Scientist: How can a nanobody grip a surface where greasy side chains lie among polar and positively charged ones? That is the problem at this site on an SCP2 domain-containing protein from Bacillaceae.

The target sequence is MAIEEKLKTLVTKMNEDSSGLNGLQATYSFDITDEDHLEWGVKVSPEQVELSESLLEDADCLLRMNASNFEKLLDGTLNATSAFMMGKIKAKGDLTYALKLQNVLNNYR

The starting nanobody is QVQLQESGGGLVQAGGSLRLSCAASGFTHRIFILGWYRQAPGKEREFVAAIDLDGTTDYADSVKGRFTISRDNAKNTVYLQMNSLKPEDTAVYYCAALGRRGGFNGLYWGQGTQVTVSS

Folding the sequences together gives this model.
């Protein structure tokens, strides 16, 4: 399954039932570092999620990783705690938002 | 100044146990992820275990079931309980903390504590 399709599917599920967002209010930028450099913006509010095909300016958290690790993150096969420690995921901004996002993703896998 | 101070290393016979501690000081923010790495002579530093603020853990396959990571958020201290130790566990063990470092988050490292497991 293409990464874009997996991401859109997760966003659709979140918008169909926002209870799993746990009241999260945050903006994220995903910077995928492979040759086909991909950028995604995700704006999370307590009741909806908005997806953009570009980085959000001044996002609360910028997450940088390669495509393989991003797919694993979306599939729930990457432990984000160890991934951060091993440098598989890099973050700029407040890591609190990154940890909250991990918990939210677990609600929609 | 940010400091990570390991303790609890030493010499132990195979099959024995050790408990490592690492106290973190000088951080101006919460330490979101704490962990342990190790480096044996002539080998690359390798991941051992990590734990986040919510208690989520991960372990290297080689230590699963034998090692347990825990943290005391009030003391900013991380622990590694090492049971059923093998000679292959002989290494310098490094405490690591994930925190802000320039633009992107990065690791802060302790100075390391030697663990030697005799056969």
């Amino acid at each position: 399954m293409a990464i874009e399709e997996k991401l859109k599917t997760l966003v659709t599920k979140m918008n169909e039932d926002s209870s799993g967002l746990n009241g999260l209010q945050a903006t994220y930028s995903f910077d995928i570092t492979d040759e086909d450099h991909l950028e995604w913006g995700v704006k999370v509010s307590p009741e909806q999620v908005e997806l953009s095909e570009s980085l959000l300016e001044d996002a609360d958290c910028l997450l940088r990783m390669n495509a393989s690790n991003f797919e694993k993150l979306l599939d729930g096969t990457l432990n984000a705690t160890s991934a951060f420690m091993m440098g598989k995921i890099k973050a700029k901004g407040d890591l609190t938002y990154a940890l909250k996002l991990q918990n939210v993703l677990n609600n929609y896998r | 100044q940010v400091q990570l101070q390991e303790s609890g290393g030493g010499l132990v016979q195979a099959g024995g146990s050790l408990r490592l501690s690492c106290a973190a000081s000088g951080f101006t923010h919460r330490i979101f992820i704490l962990g342990w790495y190790r480096q044996a002579p002539g080998k690359e530093r390798e991941f051992v275990a990590a734990i986040d603020l919510d208690g989520t853990t991960d372990y290297a396959d080689s230590v699963k079931g034998r090692f347990t990571i825990s943290r005391d958020n009030a003391k900013n201290t991380v622990y590694l309980q090492m049971n059923s130790l093998k000679p292959e566990d002989t290494a310098v063990y490094y405490c690591a903390a994930l925190g802000r470092r320039g633009g992107f988050n990065g690791l802060y490292w302790g100075q390391g504590t030697q663990v030697t497991v005799s056969s």

Colleague: It has to cover the target's helical F84, M85, L95 and L99 while satisfying nearby polar groups that would otherwise bond to water. Every structure and effect on binding here is a computed judgment of a modelled interface, not a measurement.

Scientist: Taking that nanobody as the working design, what does T57N+D58Q+L107I do?

Colleague: It ranks worse. In CDR2, position 57 loses its backbone hydrogen bond to target N79, and Q58 bonds to target Q102 instead of S82. In CDR3, I107 still meets target M85, but the binder shifts, and framework Y37 loses its bond to that residue's backbone.

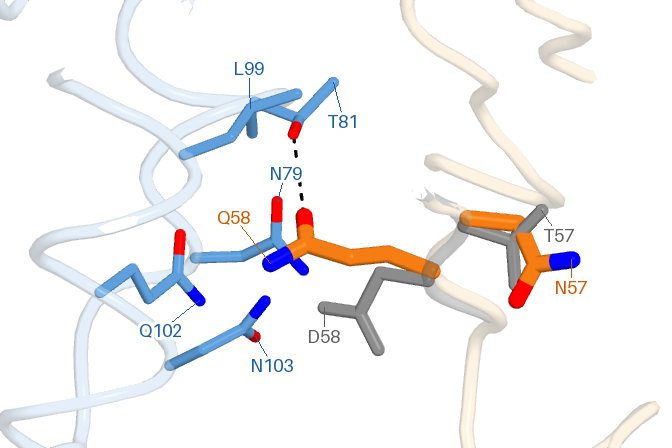
D58Q and T57N near target N79 and Q102, with the old binder laid onto the new pose (old side chains gray, new orange, target blue). Only one of the repeated predictions is pictured each time, with dashes for its possible hydrogen bonds; some don't hold up in repeat predictions, and the text doesn't count them.

Scientist: And I33M+F104V?

Colleague: That variant ranks far worse. Originally, CDR1's I33 rests against target T81, F84 and M85, while CDR3's F104 covers target strand residues L62, R64, K90, A91 and K92. Valine may be too small for that patch, but the variant has no reliable placement to inspect.

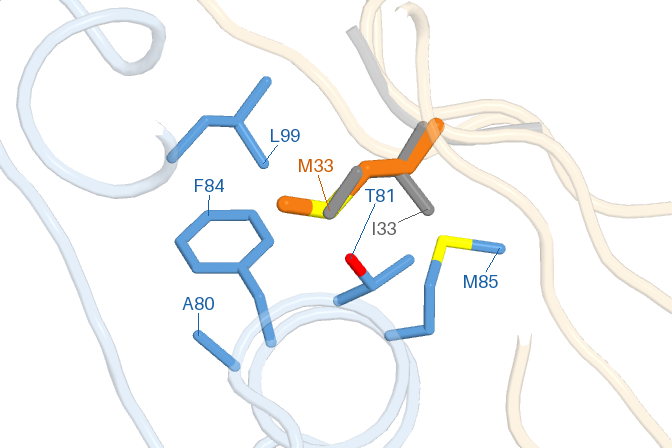
I33M beside target T81, F84 and M85.

Scientist: What about D52N+L98T?

Colleague: It is far inferior by the score. CDR2's N52 keeps the hydrogen bond to target T81 but leaves target L99. CDR3's smaller, more polar T98 keeps target F84 but loses L95. Binder T57's backbone bond also goes, and neither substitution can be blamed alone.

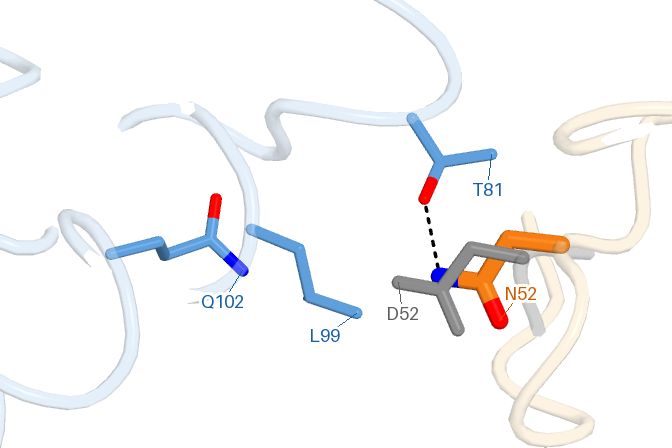
D52N among target T81, L99 and Q102.

Scientist: How does R100L+N105S fare?

Colleague: It ranks better and becomes the working design. In CDR3, R100 only grazes target G93 and D94, whereas L100 settles against target L95, plausibly a useful hydrophobic pairing. S105 gives up asparagine's contacts with target G93 and L95 but preserves the hydrogen bonds to target A91's backbone. Elsewhere, binder F32 gains target F84, and binder D54 gains target L99.

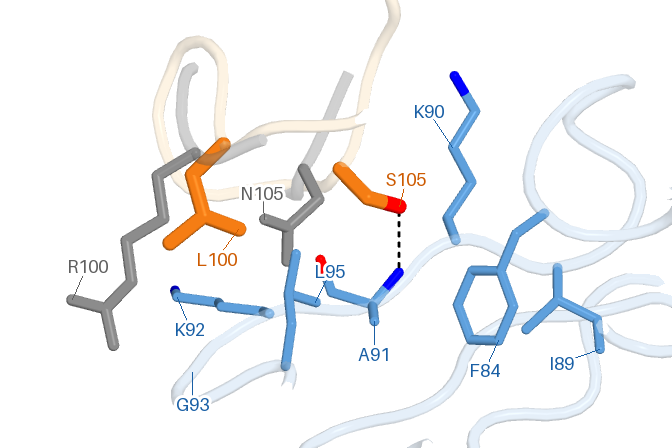
N105S and R100L near target A91, G93 and L95.

Scientist: From there, what does A50H+S105W give?

Colleague: Predicted binding is far worse. Beforehand, CDR2's A50 touches target M85, and S105 lies close against target A91. These spots may lack room for rings, although the new arrangement is too uncertain to tell.

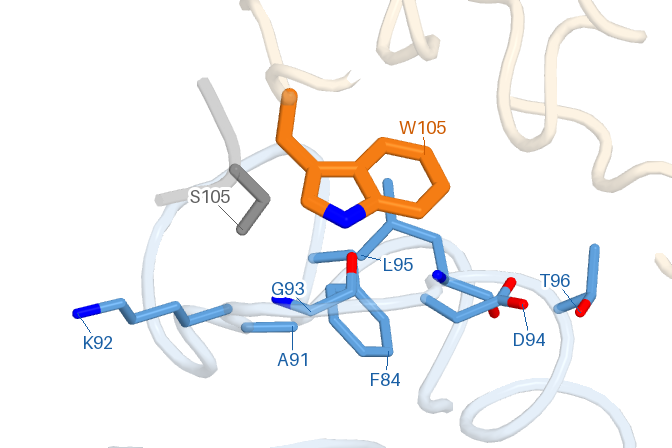
S105W near target F84, A91 and L95, laid onto the earlier design's pose.

Scientist: And L100I+F104I?

Colleague: This ranks far worse, with no dependable model of the complex. L100's contact with target L95 and F104's with the target strands are both at stake. Isoleucine is hydrophobic too, so shape or aromatic character probably matters at one or both positions.

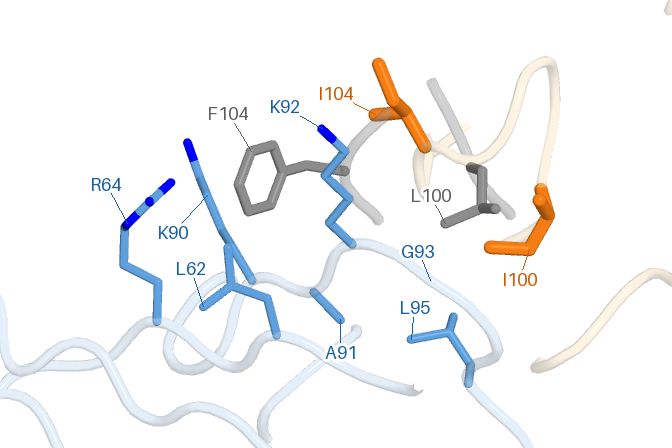
F104I and L100I with target R64, K90, K92 and L95.

Scientist: What happens with F32Y+D52N+F104W?

Colleague: It ranks about the same, so the working design stays. CDR1's Y32 keeps target L95 and trades F84 and L99 for T96. N52 retains the bond to target T81 and touches L99, while W104 covers the same strand residues as phenylalanine.

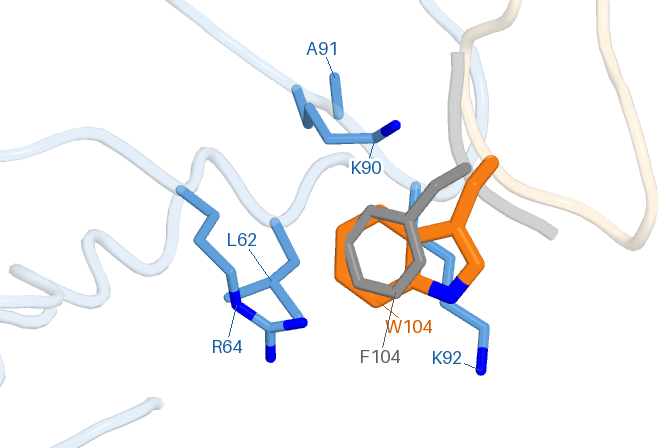
F104W against target L62, R64, K90, A91 and K92.

Scientist: And just F32Y+F104W?

Colleague: That pair is superior by the score and is carried forward. Y32 again meets target L95 and T96, and binder R30 gains target T96, though binder D54 loses its contact with target L99 and bond to N103. Tryptophan's broader ring may better cover the target's long lysine and arginine side chains, but either substitution could be responsible. The previous variant differs only by D52N, which therefore carries a cost in this background.

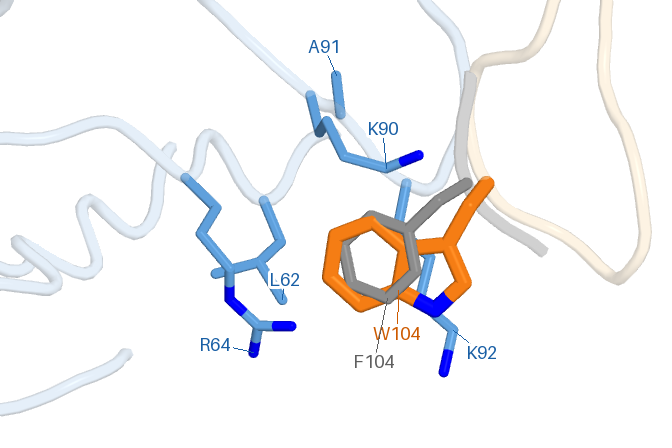
F104W with target R64, K90, K92 and their neighbors.

Scientist: What does R30P+D52N do?

Colleague: It ranks worse. In CDR1, proline gives up arginine's contact with target T96 and may constrain the loop. N52 stays against target L99, but here the hydrogen bond to target T81 is lost.

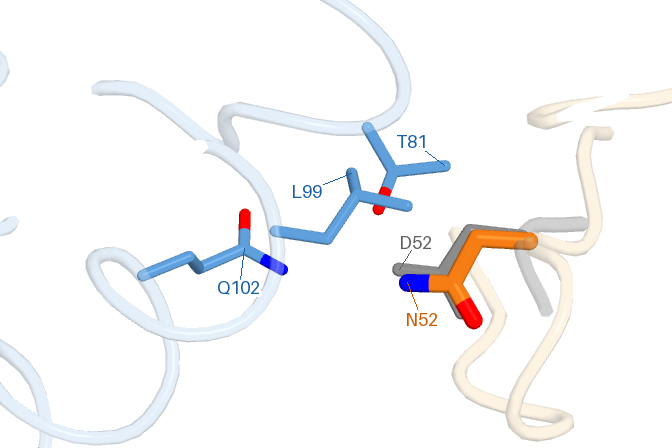
D52N beside target T81, L99 and Q102.

Scientist: How about I33E+L98G+L107M?

Colleague: It is predicted to bind far worse and cannot be placed with confidence. Between them, the original residues cover target T81, F84 and M85. Putting a charge against that largely nonpolar patch while removing a leucine side chain is a likely cause.

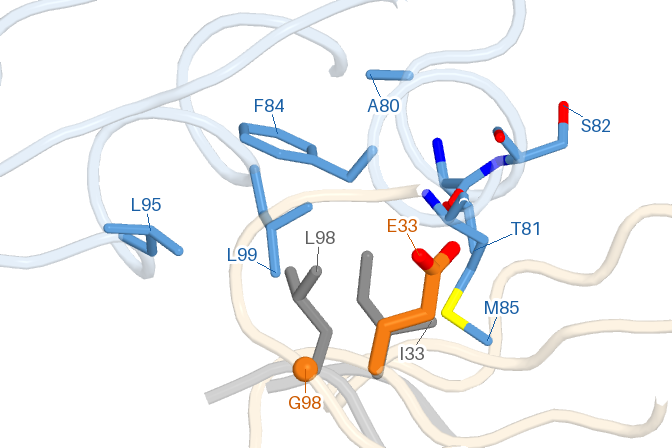
I33E and L98G near target T81, F84 and M85, superimposed on the earlier pose.

Scientist: And A50F+L98V?

Colleague: By the score, it is far inferior. Where alanine hardly reaches the target, F50 meets its T81, S82 and M85, and V98 adds target M85 to F84. However, binder Y37 loses its bond to target M85, framework F47 leaves target S82, and binder R30 leaves target T96. The new contacts seem to displace more useful ones.

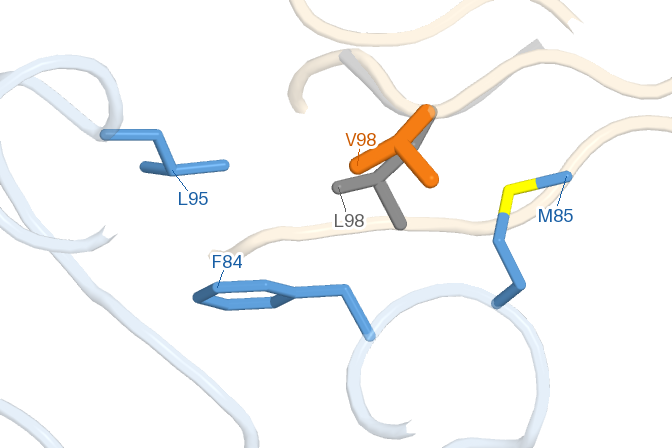
L98V near target F84, M85 and L95.

Scientist: What about A50Y+D58L?

Colleague: That ranks worse. Y50 reaches target T81, S82 and M85, but L58 only brushes target N79 and S82, and its side chain cannot replace aspartate's hydrogen bond to the latter. Binder F47 also loses target S82 and M86, again suggesting that bulk at 50 disturbs its neighbors.

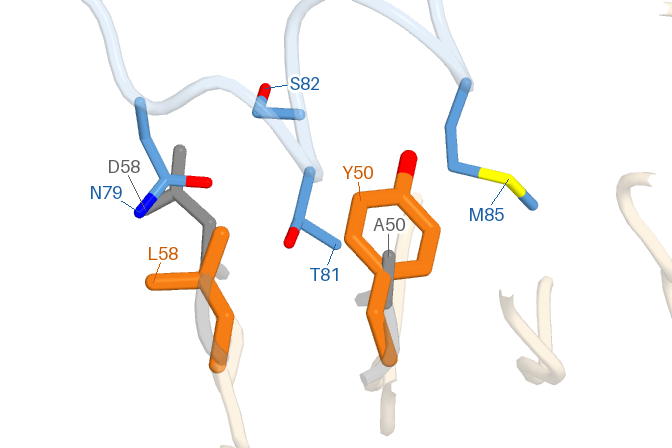
A50Y and D58L beside target N79, T81, S82 and M85.

Scientist: How does Y32G+W104Q compare?

Colleague: It ranks far worse, and its position on the target is unresolved. One lost ring covers target L95 and T96 in the working design, and the other covers the strands, so too much contact surface has probably gone.

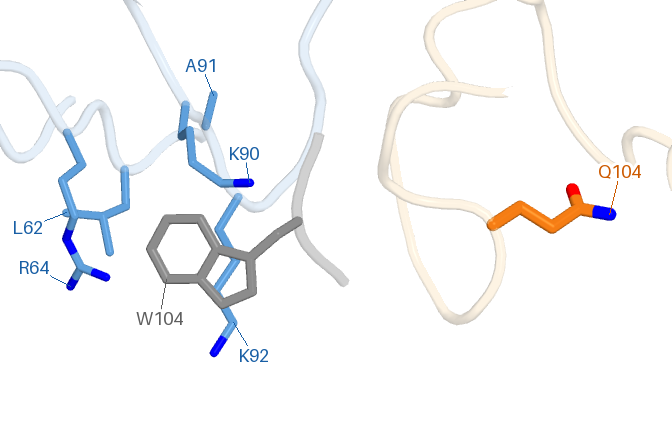
W104Q near target R64, K90 and K92, overlaid on the earlier pose.

Scientist: And Y32T+G35E?

Colleague: Expected binding is far worse, with no trustworthy geometry. Threonine removes the ring beside target L95 and T96. CDR1's G35 just skims target M85, so glutamate there might bring unwelcome bulk and charge.

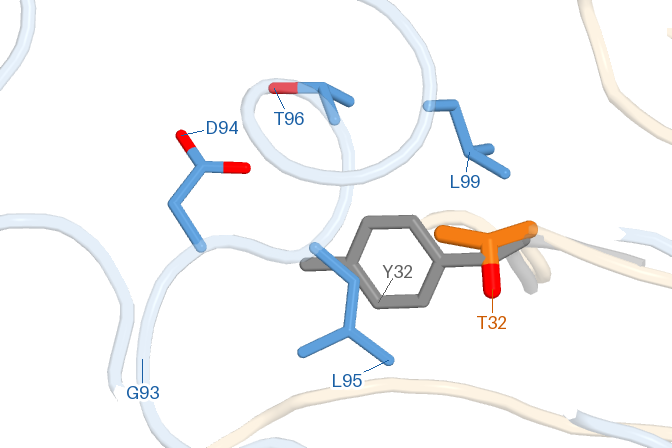
Y32T near target L95, T96 and L99, laid onto the earlier pose.

Scientist: What comes of D52N+D54F+G99S?

Colleague: It ranks better and becomes the working design. CDR2's D54 scarcely reaches target N103, whereas F54 lies against target L99 and K100. N52 keeps aspartate's contacts, CDR3's position 99 makes no lasting contact either way, and binder Y32 gains target L99. A ring over leucine and the hydrocarbon stem of lysine is a plausible explanation, though no variant isolates it.

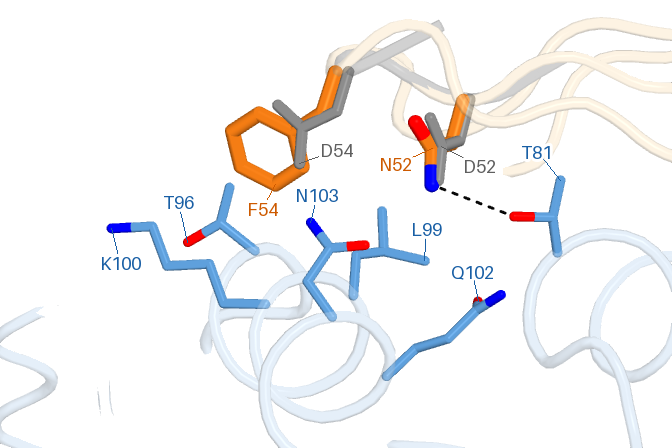
D52N and D54F with target T81, L99, K100 and N103.

Scientist: And R30P+Y32I+S105D?

Colleague: That variant ranks far worse. P30 loses target T96, and I32 keeps target L99 but not L95 or T96. D105 loses serine's contact with target F84 and its bonds to target A91, perhaps because a carboxylate is poorly accommodated so close to that backbone.

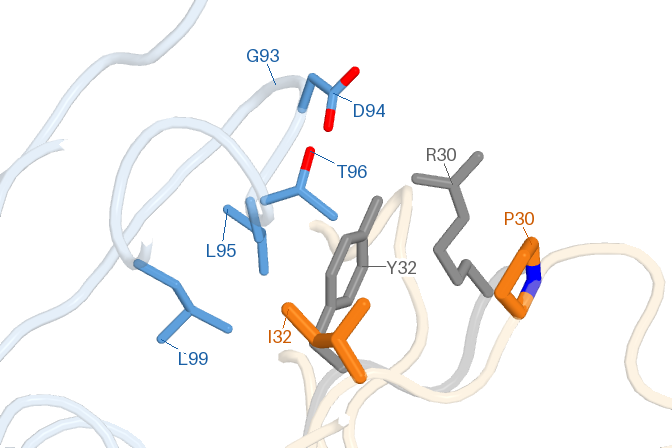
Y32I and R30P near target L95, T96 and L99.

Scientist: Which design is best overall?

Colleague: The one carrying F32Y+D52N+D54F+G99S+R100L+F104W+N105S. It ranks far better than the start, and its interface is confidently predicted.

Its sequence is QVQLQESGGGLVQAGGSLRLSCAASGFTHRIYILGWYRQAPGKEREFVAAINLFGTTDYADSVKGRFTISRDNAKNTVYLQMNSLKPEDTAVYYCAALSLRGGWSGLYWGQGTQVTVSS

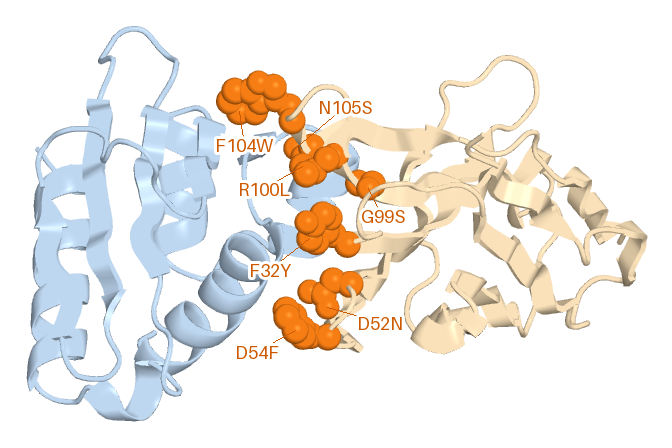
The whole final complex, with the target pale blue, the binder pale orange and side chains that differ from the start as orange spheres.

Scientist: So what does this target want from a binder?

Colleague: The predictions favor aromatic rings at binder position 104, over the target's strands, and at 32 and 54, along the target helix from L95 to K100. They favor hydrophobic I33, F47, L98 and L107 around target F84, M85 and M86, and L100 against target L95. Hydrogen bonds complete the fit: binder Y37 to target M85's backbone, N52 to target T81, T57's backbone to target N79, D58 to target S82, and a small S105 to target A91's backbone. Aspartate at 52 is preferred in the only direct comparison, despite the final asparagine.

Because substitutions come in groups, individual blame is tentative. Still, the predictions disfavor variants that remove the rings at binder positions 32 or 104, enlarge 50, shrink 98, replace D58, put proline at 30, or introduce acids at 33, 35 or 105.